The target was a DNA-binding transcriptional regulator of the PadR family from Pseudonocardia, possibly a single domain of it. The site combined a helical surface rich in aromatic side chains with neighbouring loops and strands. All structures and binding outcomes here came from a predictive model, and none was measured in an experiment.

Target sequence: MPQQPTDADLVVLGLLAERPRHAYDLEAVIDERGVRRWTSLAFSSLYYVLNRLEQRGLVSSERAPGGAKARRVYRLTDAGHAACAEGTRQRIAEVPPRHAPVLVGMANSPLLPPGELARALAERRSAVEQELAELRRVRARQEPLPRAARAIFDHSEAQLGAELRWTEQVLTDTPEES

Starting design, a 69-residue minibinder: GEEERERLLNALQKLLFYYFSEDDEDRMREVMYALLENGFVDEAEWYFDNYFDDDDENADIREEIERRK

In silico complex, binder last:
């Protein structure tokens, strides 16, 4: 039974596909690239991820020659390269179900006292505007962007833009008097 | 419980990385003892092998790891 790599697994596999790395280098690159900003899972521990990948034969590690306690360098195995390619293709091709808590709230919105829907939507608009502003600041700091990073930021901005347009449309349609 | 243990391990790992990036070996050693005191022996061994030189200055950490295994 093949086990599917998690998002954290694929991040690590992808970084090792670029080049072999020490564990501390992996942590530094994850921080530098802001990976935790756009993954749905918190990246909690490289210890656990690297051990799992090594146990599955997707990654190997070794110390420097000469008997010193030189720090380990991790690299992909052939199986690791194959799993990375397959998992990457699958993540790009699949369209999973989407969950939107705001829609649950909207379904119950007729239960709200007068004015509360408009107030909640105004709060949402402000929060989305603030997230857009922050995303743009983060993006500006990382320029120039490689193509893949640009696509990730474009996707995030498109999502927040769509959220903003939807929120404003519902606000416009929400009666103030009843 | 297990969630509390995972949160503690994550916090200690983040501190270790932070002190490593600051080249603050004294604080790194404090984090290692915290890992050991909280029963994260296998994790401490992994972090020792990945973040420390195995020299005389760090021999006490290696000995404590071996004692708790």
């Amino acid at each position: 039974m093949p086990q599917q790599p998690t998002d954290a697994d694929l991040v690590v596999l992808g970084l090792l596909a670029e080049r072999p790395r020490h564990a501390y280098d992996l942590e530094a690159v994850i921080d530098e690239r802001g990976v935790r900003r756009w993954t749905s899972l918190a990246f909690s521990s490289l210890y656990y991820v690297l051990n799992r990948l090594e146990q599955r034969g997707l990654v190997s590690s070794e110390r420097a020659p000469g008997g010193a306690k030189a720090r380990r360098v991790y690299r992909l195995t052939d199986a690791g390269h194959a799993a990375c390619a397959e998992g990457t293709r699958q993540r790009i091709a699949e369209v999973p179900p989407r969950h939107a808590p705001v829609l649950v709230g909207m379904a119950n919105s007729p239960l709200l006292p007068p004015g509360e829907l408009a107030r909640a939507l105004a709060e949402r608009r402000s929060a989305v505007e603030q997230e857009l502003a922050e995303l743009r600041r983060v993006r500006a700091r990382q320029e120039p962007l490689p193509r893949a990073a640009r696509a990730i930021f474009d996707h995030s901005e498109a999502q927040l833009g769509a959220e903003l347009r939807w929120t404003e449309q519902v606000l416009t349609d929400t009666p103030e008097e009843s | 419980g297990e969630e509390e243990r995972e949160r503690l391990l994550n916090a200690l790992q983040k501190l270790l990385f932070y002190y490593f990036s600051e080249d603050d070996e004294d604080r790194m050693r404090e984090v290692m003892y915290a890992l050991l005191e909280n029963g994260f022996v296998d994790e401490a061994e992994w972090y020792f092998d990945n973040y420390f030189d195995d020299d005389d200055e760090n021999a006490d950490i290696r000995e404590e790891i071996e004692r708790r295994k």

At the start, the binder's first helix laid F17 against target E27 and A28, and F20 against target Y24. On its third helix, E43 met target Y47, N50 met target A23, and W46 lay against target A23, Y47 and L50 while hydrogen bonding to Y74. In the following loop, binder Y51 touched target Y24 and hydrogen bonded to R71 through the backbone, and binder D53 formed a salt bridge with the same arginine.

The variant L9F/F20K/E43Q/D55L was predicted to bind more tightly than the start. Binder L9 had made no lasting contact, whereas the larger F9 ring reached target S45, Y47 and Y48, plausibly a good match for that aromatic patch. K20 stayed against target Y24, though near the like charge of R71, and Q43 stayed against target Y47. L55 had no stable partner, and binder Y51 lost its backbone bond. No single replacement could be credited, and all four were kept.

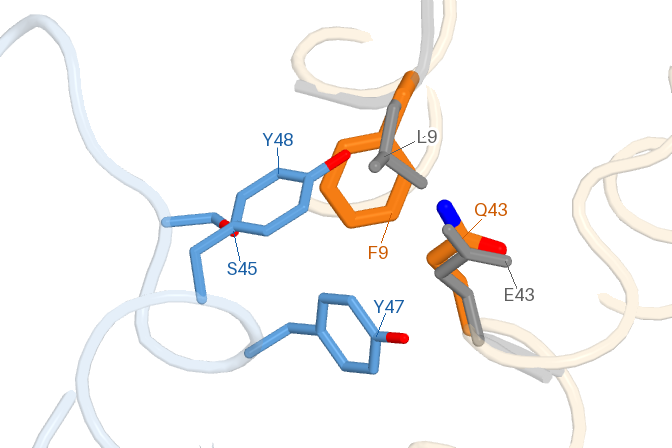
L9F and E43Q beside target S45, Y47 and Y48, with old side chains gray, new ones orange and target residues blue. These views use one predicted model apiece and draw its polar contacts as dashes; only those that persist from model to model count as bonds in the text.

S21K was expected to enhance affinity and was carried forward. The short serine had only grazed target Y24, while lysine reached target D31 and formed a salt bridge. As this was the only replacement, the new charge pair was the likely reason.

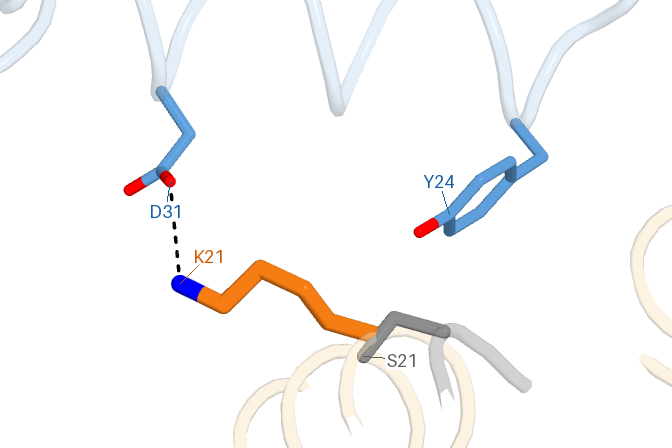
S21K with target Y24 and D31.

F48Y left predicted binding about the same and was not kept. Neither ring held a contact with the target, so the added hydroxyl apparently had nothing to offer.

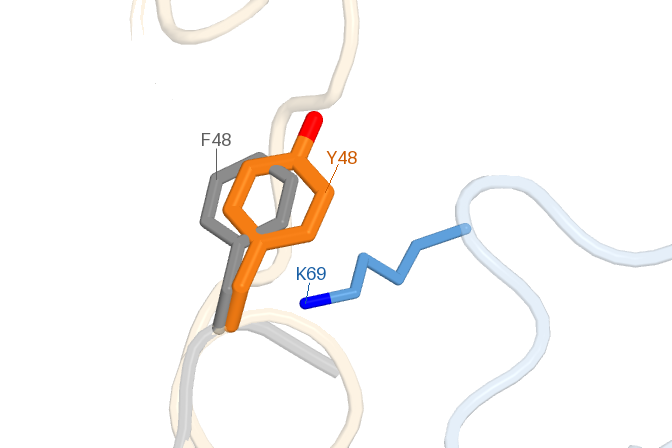
F48Y with target K69.

Y47F/Y51R/L55N/D56E was far inferior by the score to the best design so far. The model could not place it reliably, so its contacts were unknown. Beforehand, binder Y47 had rested against the target's own Y47, Y51 against target Y24, and L55 and D56 against target A68. Exchanging the Y51 ring for a positive charge may have hurt, but the four effects could not be separated.

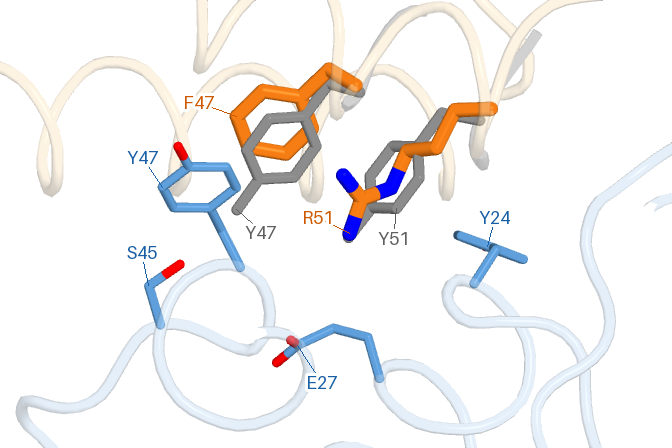
Y51R and Y47F, laid onto the earlier design's pose, with target Y24, E27, S45 and Y47.

For K14Y/K21D/Y51W/D56S, the prediction was much weaker binding, with no trustworthy arrangement of the complex. Aspartate at binder position 21 would bring a negative charge to where lysine had paired with target D31, and tryptophan would need more room beside target Y24. Either was a possible cause. K14 had been free of contacts, and D56 had touched target A68.

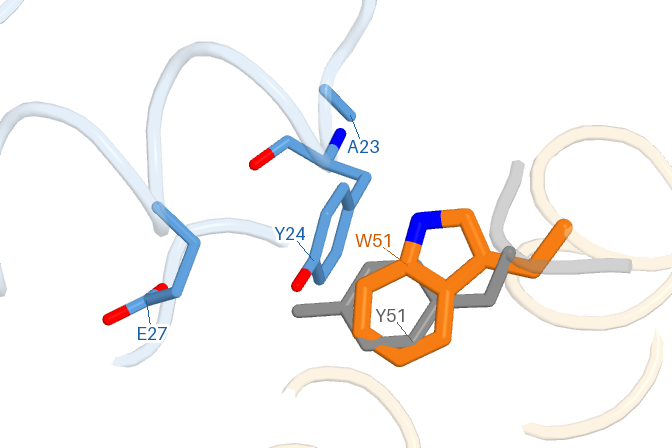
Y51W, laid onto the earlier design's pose, with target A23, Y24 and E27.

K14F/Y47L/L55R was expected to reduce affinity sharply, and its position on the target was uncertain. It removed the binder ring that met target Y47. It also put arginine in place of L55, which had lain against target A68 and shared a backbone hydrogen bond with it. Repulsion from nearby target R63 was conceivable but unproven.

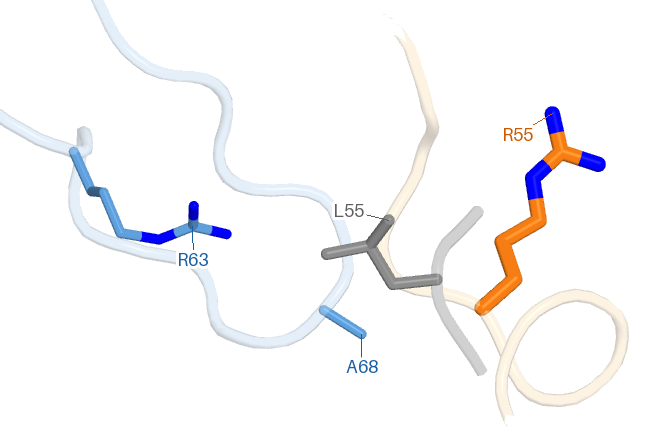
L55R, laid onto the earlier design's pose, with target R63 and A68.

With L8I, the score was essentially unchanged, and leucine stayed. Neither isomer engaged the target. A salt bridge between binder D49 and target R63 disappeared without evident cost.

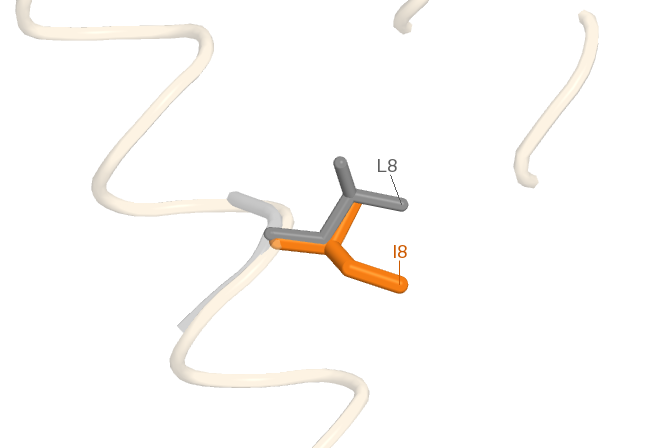
L8I, with no target residue close enough to be drawn.

Q13A/F52G/D53F was superior by the score and became the best design so far. Q13 had only brushed target S45, whereas the small A13 sat against target F43 and S44. Binder E6, F9 and N10 gained contacts with this same stretch, suggesting that the helix could settle closer. In the loop, G52 and F53 both formed backbone hydrogen bonds with target A70, perhaps helped by glycine's flexibility. The D53 salt bridge to target R71 was lost, as was the contact between the two Y47 rings. The gain belonged to the three replacements together.

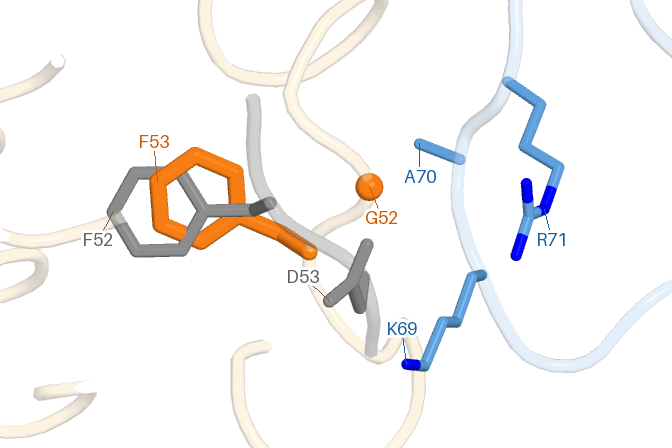
D53F and F52G with target K69, A70 and R71.

E6D/W46M/Y47W/D54M was predicted to bind far more weakly, and no dependable complex emerged. Binder W46 had covered target A23, L46, Y47 and L50 and hydrogen bonded to Y74, a combination methionine could hardly reproduce. Aspartate also shortened the reach of E6, which had bonded to target S44 and Y48. Binder Y47 and D54 had been marginal contacts. Loss of the tryptophan was a plausible cause, though never tested alone.

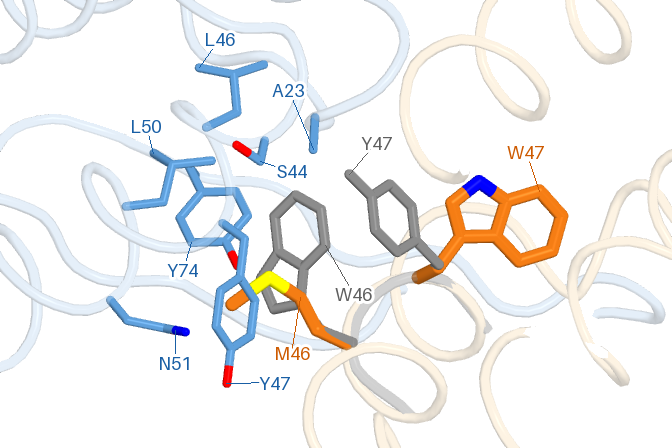
W46M and Y47W, laid onto the earlier design's pose, with target A23, L46, Y47, L50 and Y74.

A large drop in affinity was expected for K21A/D49T/N50L, which the model could not seat with confidence. Alanine could not maintain the salt bridge to target D31. The other replacements altered D49, whose backbone had bonded to that of target R72, and N50, which had touched target A23. The result fitted a useful role for K21 without isolating it.

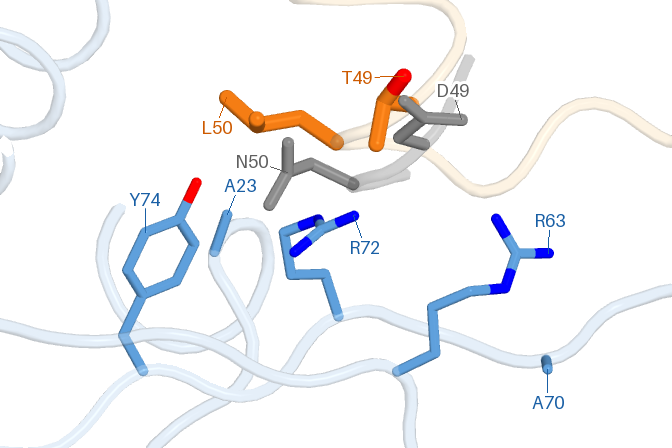
N50L and D49T with target A23, R63, A70, R72 and Y74.

Y33F made no appreciable difference to predicted affinity and was set aside. This position on the binder's second helix held no target contact with or without its hydroxyl.

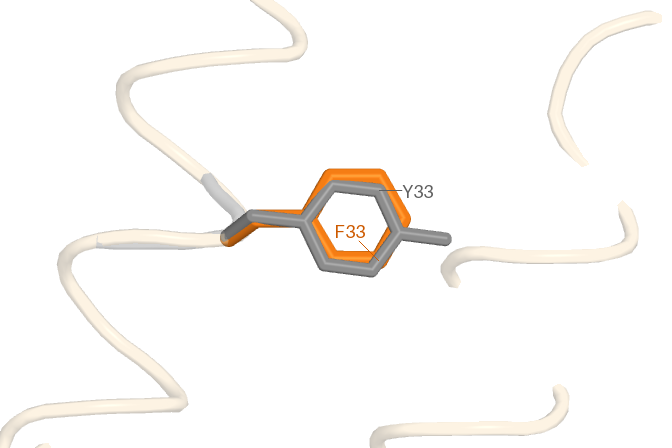
Y33F, with no target residue near enough to show.

F17I on its own was far inferior by the score. Phenylalanine had spanned target Y24, E27, A28, D31 and F43, while isoleucine retained only E27. Farther along the helix, binder E6 lost its hold on target S44 and Y48. A broad, flat ring seemed necessary to fill this space and steady the helix, and hydrophobicity alone was not enough.

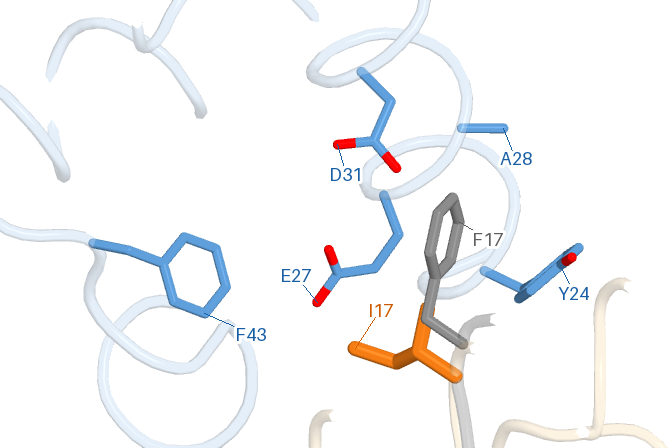
F17I with target Y24, E27, A28, D31 and F43.

N10S/A13M/G52D/D54L was predicted to bind much more weakly, with its placement left in doubt. Binder N10 had hydrogen bonded to the backbone of target F43 and S44, which serine might be too short to reach. Methionine added bulk where A13 had fitted against those residues, and aspartate restricted the backbone at G52, the partner of target A70. Any of these might have contributed.

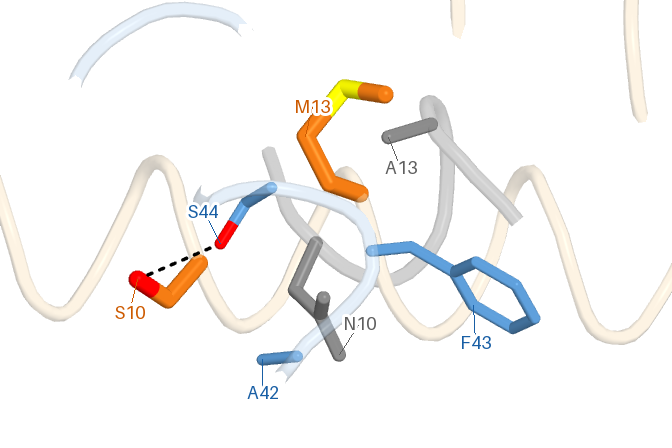
N10S and A13M with target A42, F43 and S44.

E6K/N10Y/F48W was expected to reduce affinity. K6 gave up the glutamate's hydrogen bonds to target S44 and Y48. Y10 kept a bond to the target F43 backbone and touched F43, S45 and Y48, but lost S44. Binder F9 also left S44, and A13 left both F43 and S44, as though the bulky tyrosine had propped the helix away. W48, like the phenylalanine before it, only skimmed target A70.

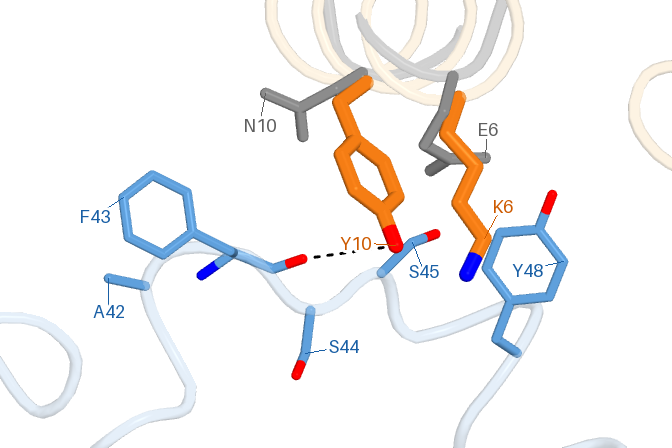
N10Y and E6K with target F43, S44, S45 and Y48.

The variant N10D/E30A/L55D came out about level by the score and was not adopted. D10, similar in size to asparagine, preserved the hydrogen bonds to target F43 and S44, and position 30 remained out of contact. D55 kept the backbone bond to target A68 and traded leucine's packing for a salt bridge with target R63. However, binder G52 and F53 lost their bonds to target A70, E6 lost its bond to target S44, and binder R62 approached target R63. Gains and losses may have cancelled.

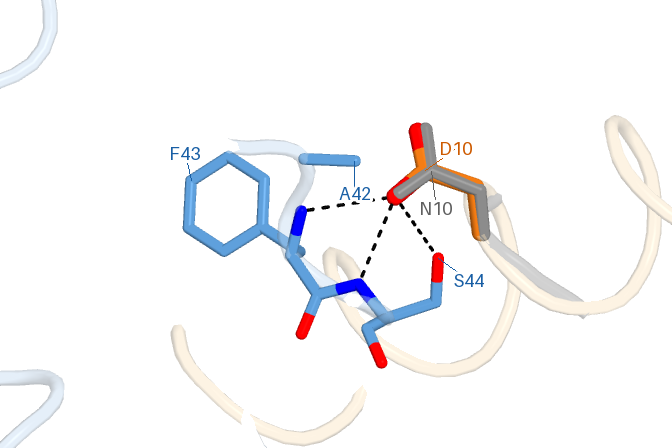
N10D with target A42, F43 and S44.

K14H/F17L/K20R/N50H was predicted to bind far more weakly. H14 and R20 kept their predecessors' contacts with target F43 and Y24, and H50 even added target R72 and a hydrogen bond to Y74. But L17 no longer reached target A28 or D31, and binder Y18 lost target D31 and F43. Given the F17I result, removal of the ring was the leading suspect.

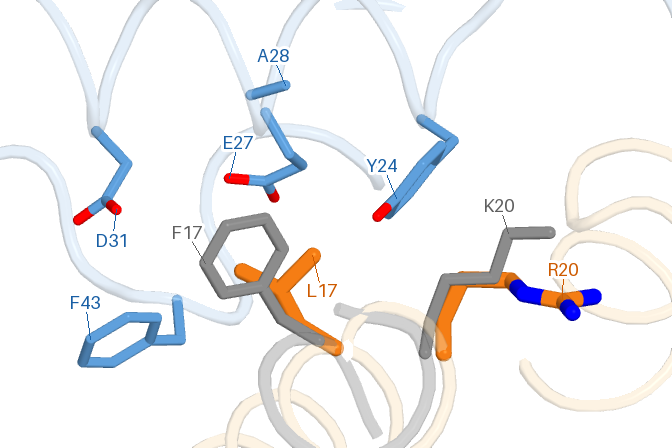
F17L and K20R with target Y24, E27, A28, D31 and F43.

E6Q/A13L/Y18F was inferior by the score. Without a hydroxyl, F18 could not hydrogen bond to target D31, and it also left target F43. Q6 bonded to target Y48 but no longer to S44. L13 still touched target F43 and S44, though binder N10 ceased to lie against S44, possibly through crowding. New contacts from binder W46 to target N51 and between the two Y47 rings apparently did not compensate.

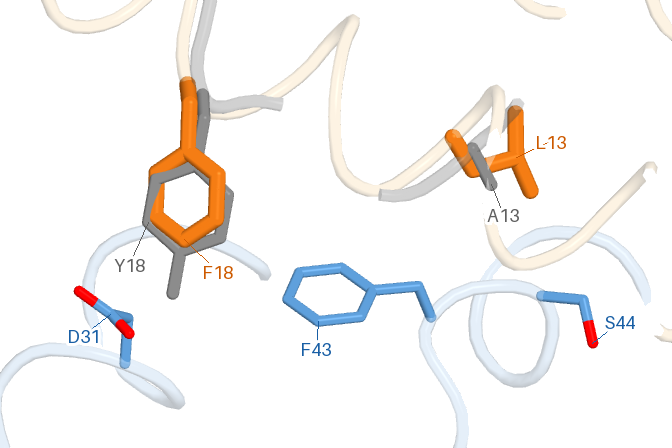
A13L and Y18F with target D31, F43 and S44.

The overall best design carried L9F/Q13A/F20K/S21K/E43Q/F52G/D53F/D55L. It was far superior to the start by the score, and its interface was predicted with confidence.

Final design: GEEERERLFNALAKLLFYYKKEDDEDRMREVMYALLENGFVDQAEWYFDNYGFDLDENADIREEIERRK

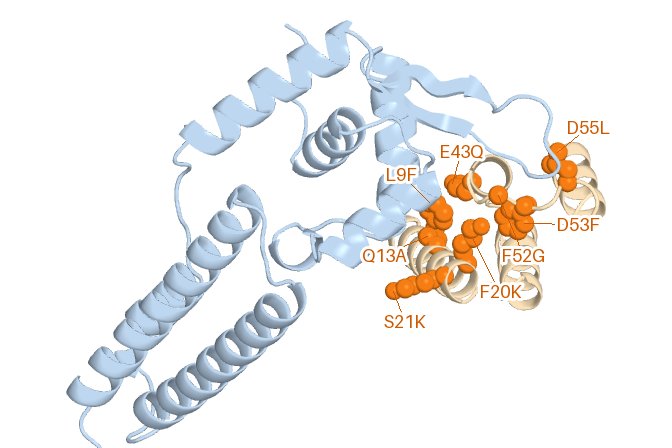
The final complex, with the target pale blue, the binder pale orange and side chains that differ from the start as orange spheres.

Against this target, the predictions favored a binder whose first helix carried phenylalanine at 17, between target Y24 and F43, and lysine at 21, facing target D31. Single replacements supported both. Evidence from combined replacements pointed to an aromatic ring at binder position 9, glutamate at 6, asparagine or aspartate at 10 and a small residue at 13, all along target F43 to Y48, with tyrosine at 18 bonding to target D31. On the same weaker footing, the predictions favored keeping binder W46 against target A23, Y47 and L50, binder Y51 against target Y24, and a glycine-containing loop able to pair with the target backbone at A68 and A70. They argued against aliphatic side chains at 17 and, less directly, against bulk at 10 or 13 and removing the positive charge at 21. Conservative changes at binder positions 8, 33 and 48 offered no predicted benefit.